Engineer: A glutamate on a helix of this N-acetyltransferase sits where all three CDRs of our starting nanobody converge.

The target sequence is: MATEFSDQTDASRYAMHVDGELVGVLDYRILGDSISLTRAFTVPHHRGKGYAAQLVEYAVGEIEKGGTLRIVPMCWYVADWFEAHPDRAALLQRRAG

The starting nanobody is: QVQLQESGGGLVQAGGSLRLSCAASGYTVSSYISGWYRQAPGKEREFVAAINTKGSLNYADSVKGRFTISRDNAKNTVYLQMNSLKPEDTAVYYCAAANVRISYTLYWGQGTQVTVSS

Folding the sequences together gives this model.
Amino acid sequence: MATEFSDQTDASRYAMHVDGELVGVLDYRILGDSISLTRAFTVPHHRGKGYAAQLVEYAVGEIEKGGTLRIVPMCWYVADWFEAHPDRAALLQRRAG
Amino acid sequence: QVQLQESGGGLVQAGGSLRLSCAASGYTVSSYISGWYRQAPGKEREFVAAINTKGSLNYADSVKGRFTISRDNAKNTVYLQMNSLKPEDTAVYYCAAANVRISYTLYWGQGTQVTVSS
């Protein structure tokens, strides 16, 4: 089983593929010093397998590495993720570059 | 407006205990993720403990079993009970509050010094 994560910048979304099939996306919008995570979507027949959580973890990790943007969890799924990972709450604040 | 006020810091011998308090105003503590962070001289601010809006607890590995975070909704206050203190726990301790549903904002207190002597 091959799991692939990507930042599809032309479509403003993170994407997850498993064995070459798209299983989910996480839409974002960058404005000023913020990246809003606006919509989490898992392909219906791939739901219930933890893919959305893996994709959020990937996206949060990439944003942290990328520097200064603060995360705005506009999607309820992402807000729930921060409830489960309160140790990551500092990412809600812009970081010095 | 949102304000966080820490208290309870001080000087304590290794093996001792302290209880830190974070009095909140301008919001209801149960509606926010509440946490404690600390910063020792020359080090980055690091996560210590958190309690989320559902009451779920999270601790840094270095403090598990020794520190307890709790919340008193009637007093609008968050606590950090620190037991079995070590010199390595010496730091300025900050409380923090985050709203992930509406304001998407992280607030910090001003910090309280904890010094653990050997």

How do they fit together?

Analyst: All structures here are models, and every statement about binding comes from computation, with nothing measured. Numbering runs sequentially along each chain, without an antibody scheme. That glutamate is the target's E83, met by the binder's I33, N52, T53 and V100. Elsewhere, CDR3 reaches the target's helical W76 and D80, the strand around V72, and A90 and Q93.

Engineer: What does L106->R do in the binder's CDR3?

Analyst: Predicted binding is sharply reduced. L106 rests against the target's A90 and Q93, whereas the arginine design has no reliable placement. A long, charged side chain probably suits that small nonpolar surface poorly.

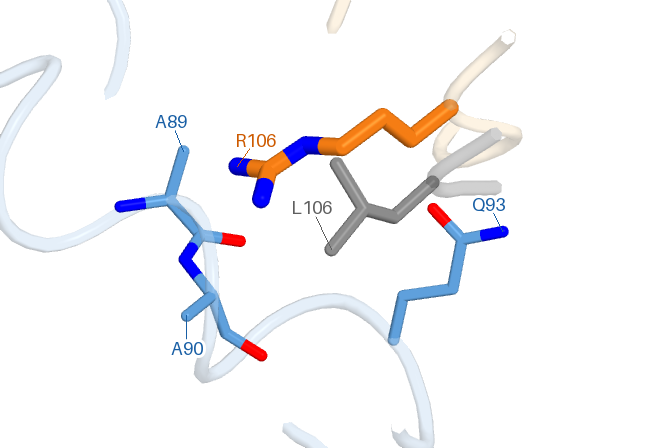
L106->R beside the target's A89, A90 and Q93, with the old side chain gray, the new one orange and target residues blue. Only one of the repeated predictions is pictured each time, with dashes for its possible hydrogen bonds; only those that persist from model to model count as bonds in the text.

Engineer: And L106->R together with I33->V in CDR1?

Analyst: The modelled interface again deteriorates badly. I33 originally leans on the target's E83, but this complex is too uncertain to show new contacts. Shortening it does not rescue the arginine, so the starting design stays.

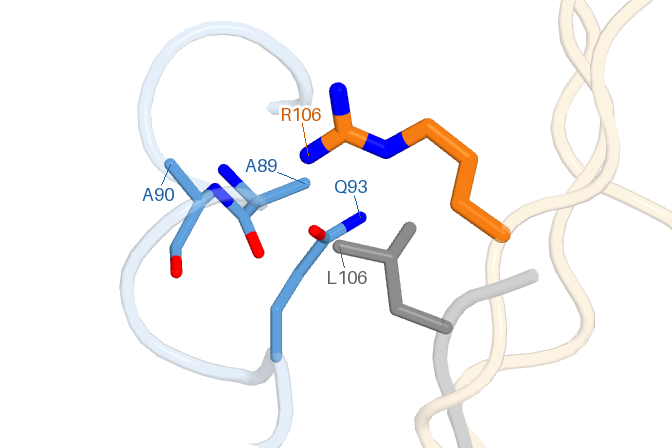
L106->R near the target's A89, A90 and Q93.

Engineer: What about N99->S in CDR3?

Analyst: Predicted binding is improved, making this the best design so far. The asparagine has no consistent target contact, and serine only grazes the target's L92. However, the binder's V100 now reaches the target's F82, so the smaller residue may help the loop settle.

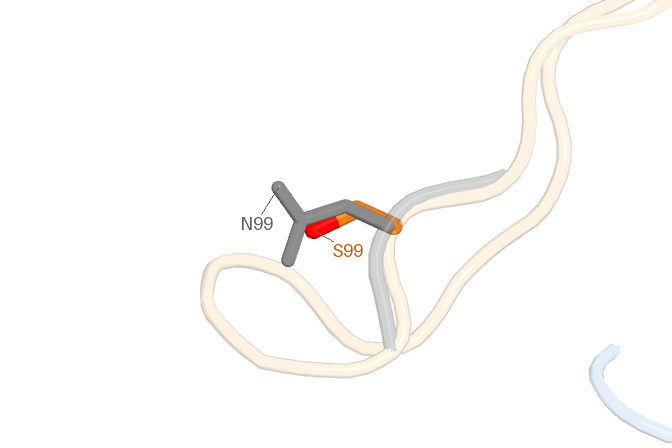
N99->S, with no target residue close enough to be drawn.

Engineer: Suppose we add S103->T and T105->R, also in CDR3.

Analyst: The modelled interaction gets stronger, and both carry forward. Position 103 makes no lasting contact either way. T105 skims the target's R70 and L92, while arginine lies against R70 despite their like charges. Its long side chain may offer enough packing to offset repulsion, but neither mutation can be credited separately.

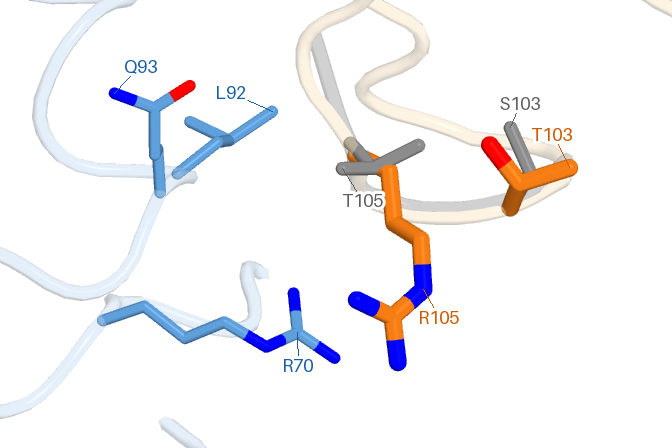
T105->R and S103->T with the target's R70, L92 and Q93.

Engineer: How does T53->I in CDR2 fare with R105->N?

Analyst: Predicted binding is greatly reduced. Isoleucine keeps the backbone hydrogen bond to the target's E83 but lacks the hydroxyl for threonine's side-chain bond. N105 only brushes the target's R70 and L92, and the binder's V100 loses touch with E83. Either mutation could be responsible, and both are dropped.

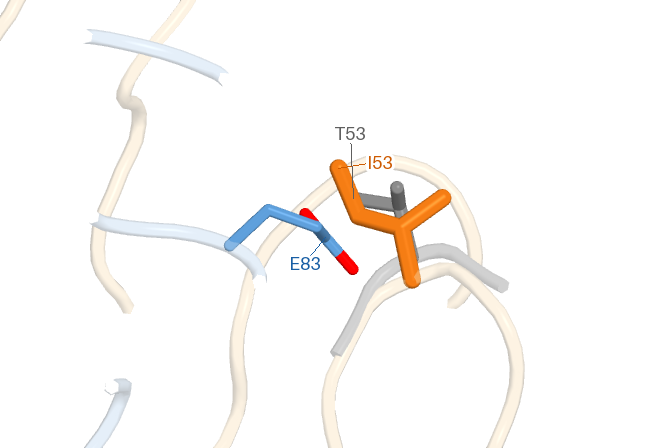
T53->I beside the target's E83.

Engineer: What happens with I33->W and, in CDR3, R101->F?

Analyst: The modelled interface deteriorates severely, leaving no trustworthy arrangement. R101 normally lies along the target's W76 and A79 and forms a salt bridge with D80, which phenylalanine cannot do. Tryptophan may also crowd the space beside E83.

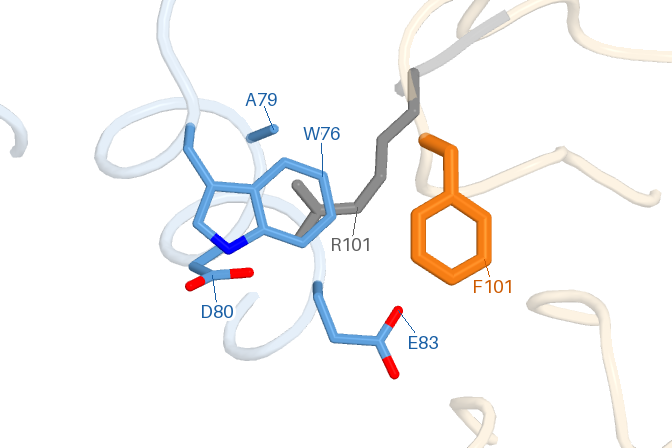
R101->F with the target's W76, A79, D80 and E83.

Engineer: And R101->F paired with R105->L?

Analyst: Here too predicted binding is heavily reduced, with no dependable complex. The arginines that meet the target's D80 and R70 both become hydrophobic. Losing the salt bridge is a plausible cause shared with the previous design, though not an isolated one.

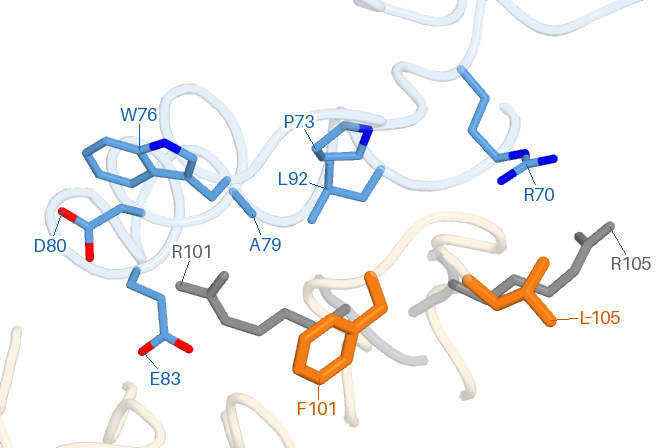
R101->F and R105->L amid target residues including R70, W76 and D80.

Engineer: What does V100->L do alone?

Analyst: The modelled interaction gets weaker, so valine stays. Leucine touches the same target residues, A79, F82 and E83. The binder's I33 gains the target's P86, but R101 loses A79, suggesting that extra bulk nudges the neighboring arginine.

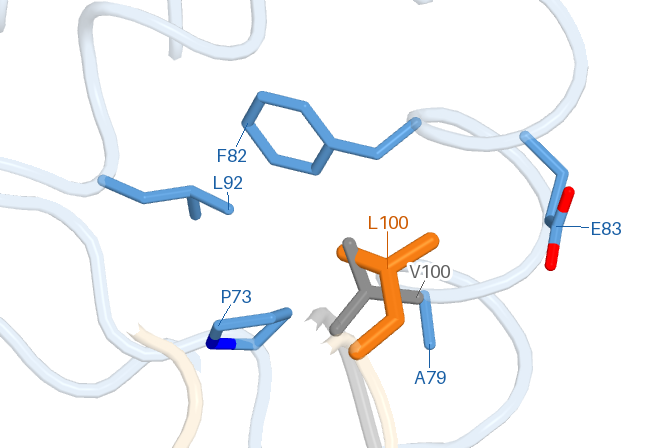
V100->L among target residues including A79, F82 and E83.

Engineer: How about N58->H in CDR2 with L106->V?

Analyst: The modelled interface improves, and this becomes the best design so far. Histidine sits against the target's P86, as asparagine does. Valine keeps A90 and Q93 and adds L92, while the binder's I33 reaches P86 and framework Y37 reaches A90. A shorter residue at 106 may let the surfaces close up, although histidine could contribute too.

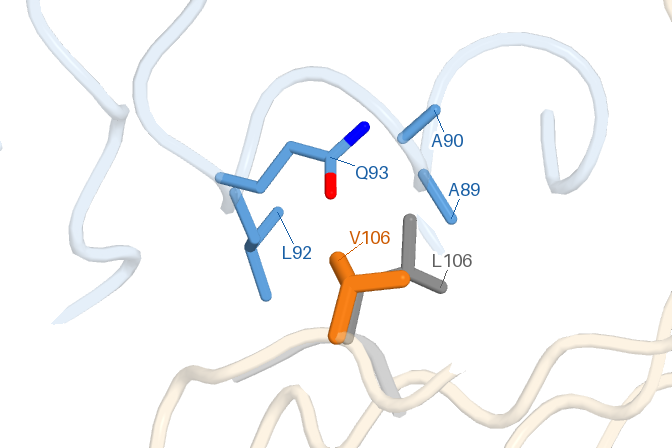
L106->V with the target's A89, A90, L92 and Q93.

Engineer: What comes of T53->I with Y104->D in CDR3?

Analyst: Predicted binding is reduced drastically, and the binder's position becomes uncertain. Y104 covers the target's V72, P73 and M74, and its backbone hydrogen-bonds to R70. Aspartate puts a charge in place of a ring on that largely nonpolar patch, while isoleucine again removes the hydroxyl serving E83. Both are plausible costs.

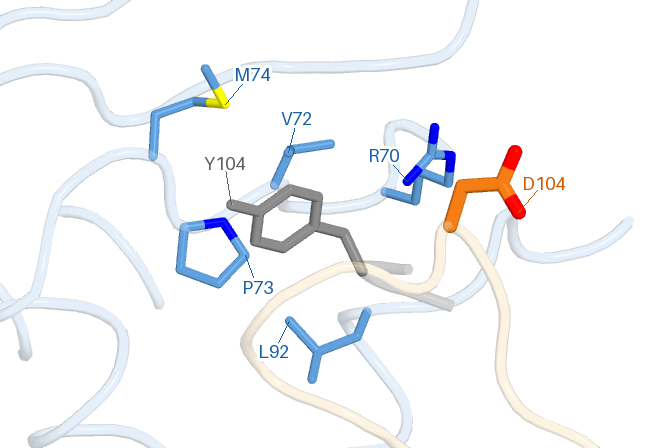
Y104->D with target residues including R70, V72, P73 and M74.

Engineer: And V100->M with V106->I?

Analyst: Predicted binding is essentially unchanged, so both valines stay. V100 by now also touches the target's L92. Methionine keeps that and F82 but gives up A79 and E83, and the binder's R101 loses A79 too. Isoleucine adds the target's A89, so gains and losses may cancel.

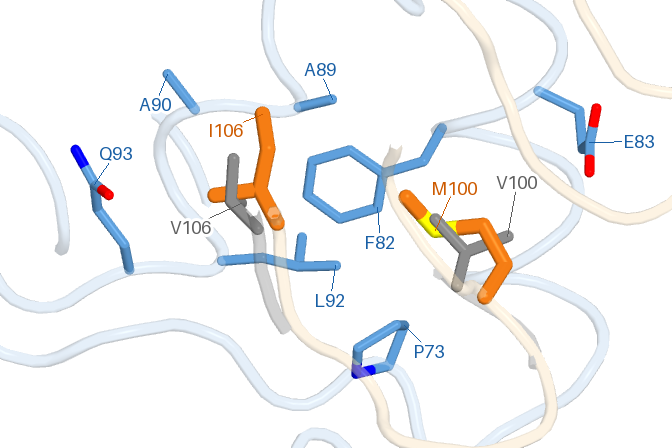
V100->M and V106->I with target residues including F82, A89 and L92.

Engineer: What about A50->V in CDR2 with R101->H?

Analyst: The modelled interaction gets much weaker. Valine extends alanine's contact with the target's P86 to D87. Histidine retains W76 and hydrogen-bonds to E83, but loses A79 and the D80 salt bridge, and the binder shifts. A shorter, mostly neutral side chain seems a poor substitute for arginine, though valine may share the blame.

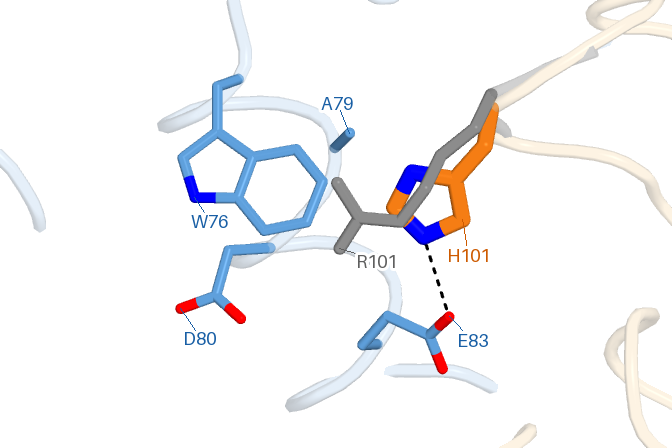
R101->H with the target's W76, A79, D80 and E83.

Engineer: How do I33->N and Y104->H behave together?

Analyst: The modelled interface deteriorates sharply, with no credible docking. I33 otherwise touches the target's E83 and P86, and Y104 spans V72 to M74. Both replacements are more polar, which probably undermines the packing.

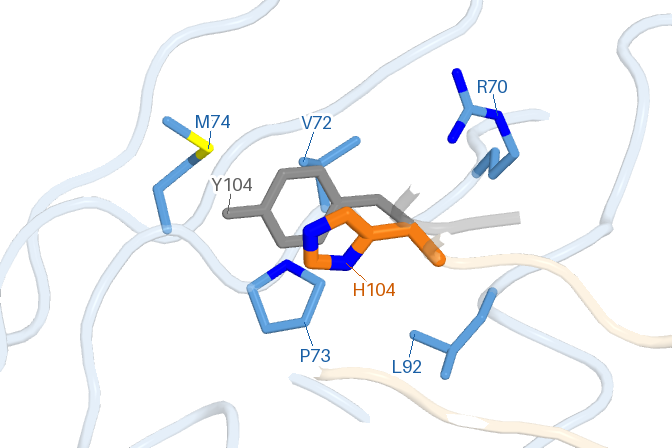
Y104->H with target residues including V72, P73 and M74.

Engineer: What does A50->S with V100->F give?

Analyst: Greatly reduced predicted binding, and no settled complex. Serine brings a hydroxyl to where alanine meets the target's P86. Phenylalanine may be too large for valine's niche among A79, F82, E83 and L92, but the effects cannot be separated.

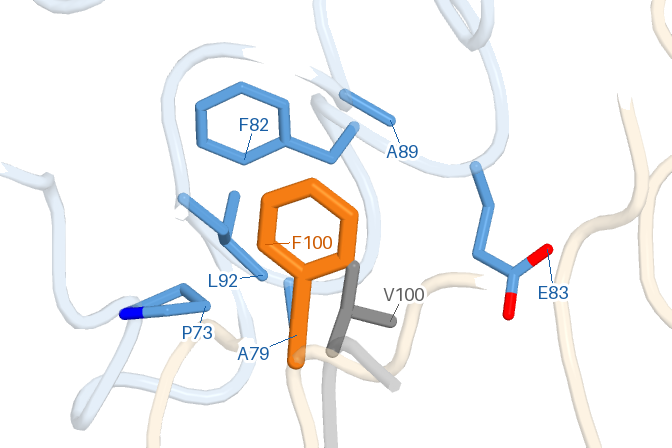
V100->F laid onto the earlier design's pose, with target residues including A79, F82, E83 and L92.

Engineer: And L57->T in CDR2 with R105->G?

Analyst: The modelled interaction gets weaker. Neither residue at 57 holds a target contact. Glycine gives up arginine's packing against the target's R70, only skirting it and L92, and may loosen the loop. That makes it the likelier cause.

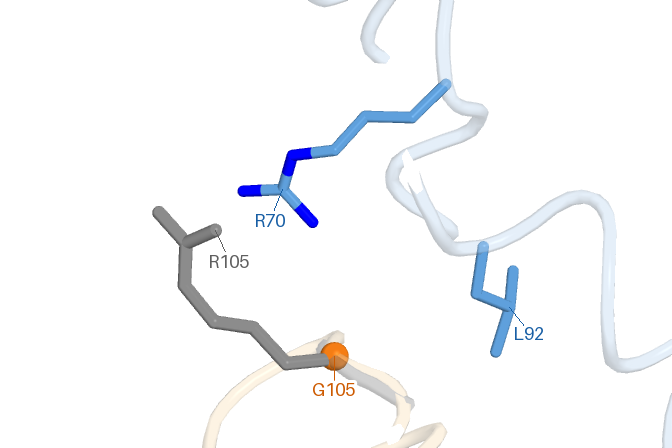
R105->G near the target's R70 and L92.

Engineer: What if I33->V accompanies R105->S?

Analyst: Predicted binding is reduced. Valine keeps the target's P86 but no longer reaches E83, serine makes no stable contact, and the binder's V100 loses A79. Shortening both side chains appears to thin the packing.

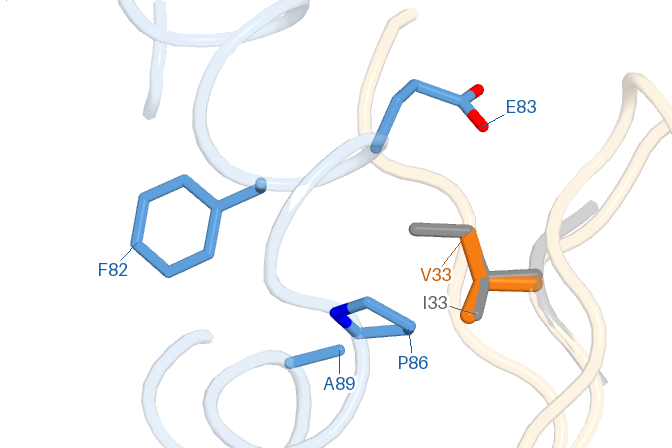
I33->V with the target's F82, E83, P86 and A89.

Engineer: How does N52->H in CDR2 do with S99->G?

Analyst: The modelled interface deteriorates greatly, and no convincing placement emerges. N52 hydrogen-bonds to the backbone of the target's E83, a geometry that a ring may not reproduce. S99 hardly meets L92, but glycine could make CDR3 too flexible.

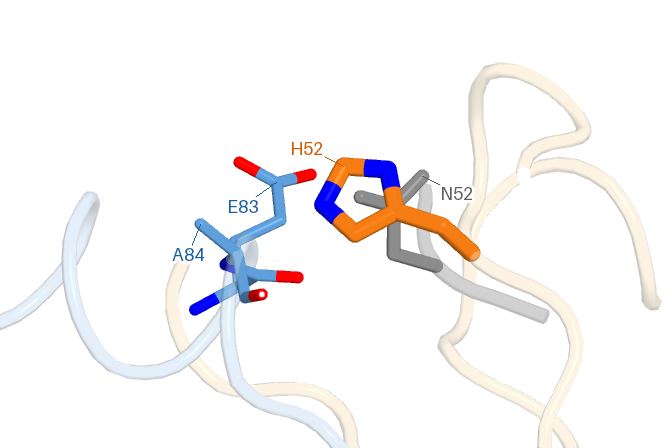
N52->H beside the target's E83 and A84.

Engineer: And T53->S by itself?

Analyst: Predicted binding is about unchanged, and threonine stays. Serine loses the packing against the target's E83 but preserves the backbone and side-chain hydrogen bonds. The methyl group therefore looks dispensable when the hydroxyl remains.

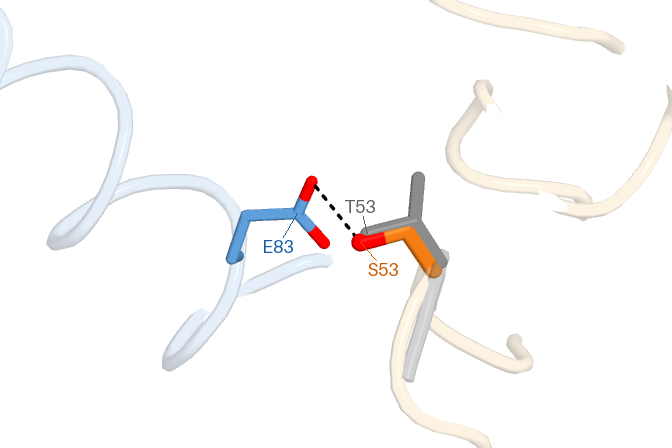
T53->S beside the target's E83.

Engineer: Which design is best overall?

Analyst: The one carrying N58->H, N99->S, S103->T, T105->R and L106->V. Its predicted binding is greatly improved over the start, and its interface is modelled with confidence.

Its sequence is: QVQLQESGGGLVQAGGSLRLSCAASGYTVSSYISGWYRQAPGKEREFVAAINTKGSLHYADSVKGRFTISRDNAKNTVYLQMNSLKPEDTAVYYCAAASVRITYRVYWGQGTQVTVSS

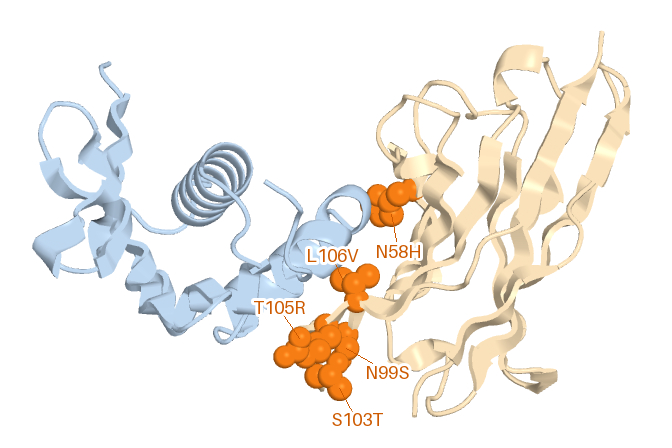
The whole final complex, with the target pale blue, the binder pale orange and side chains that differ from the start as orange spheres.

Engineer: So what does this target want from a binder?

Analyst: The predictions favor hydrogen bonds to the target's E83 from the binder's N52 and a hydroxyl at 53, arginine at 101 for D80 and W76, and tyrosine at 104 over V72 to M74. They favor compact hydrophobic residues at 100 and 106, facing F82, A90 and L92, with serine at 99 and apparently arginine at 105, despite the target's R70. The binder's I33, A50 and H58 surround P86, while framework Y37, F47 and W108 meet A90, D87 and Q93 respectively.

The clearest things to avoid are arginine at 106 and leucine at 100. Designs that replace R101, make 33 or 104 more polar, or remove the hydrogen-bonding groups at 52 or 53 also fare badly in the models, though that evidence comes from paired mutations.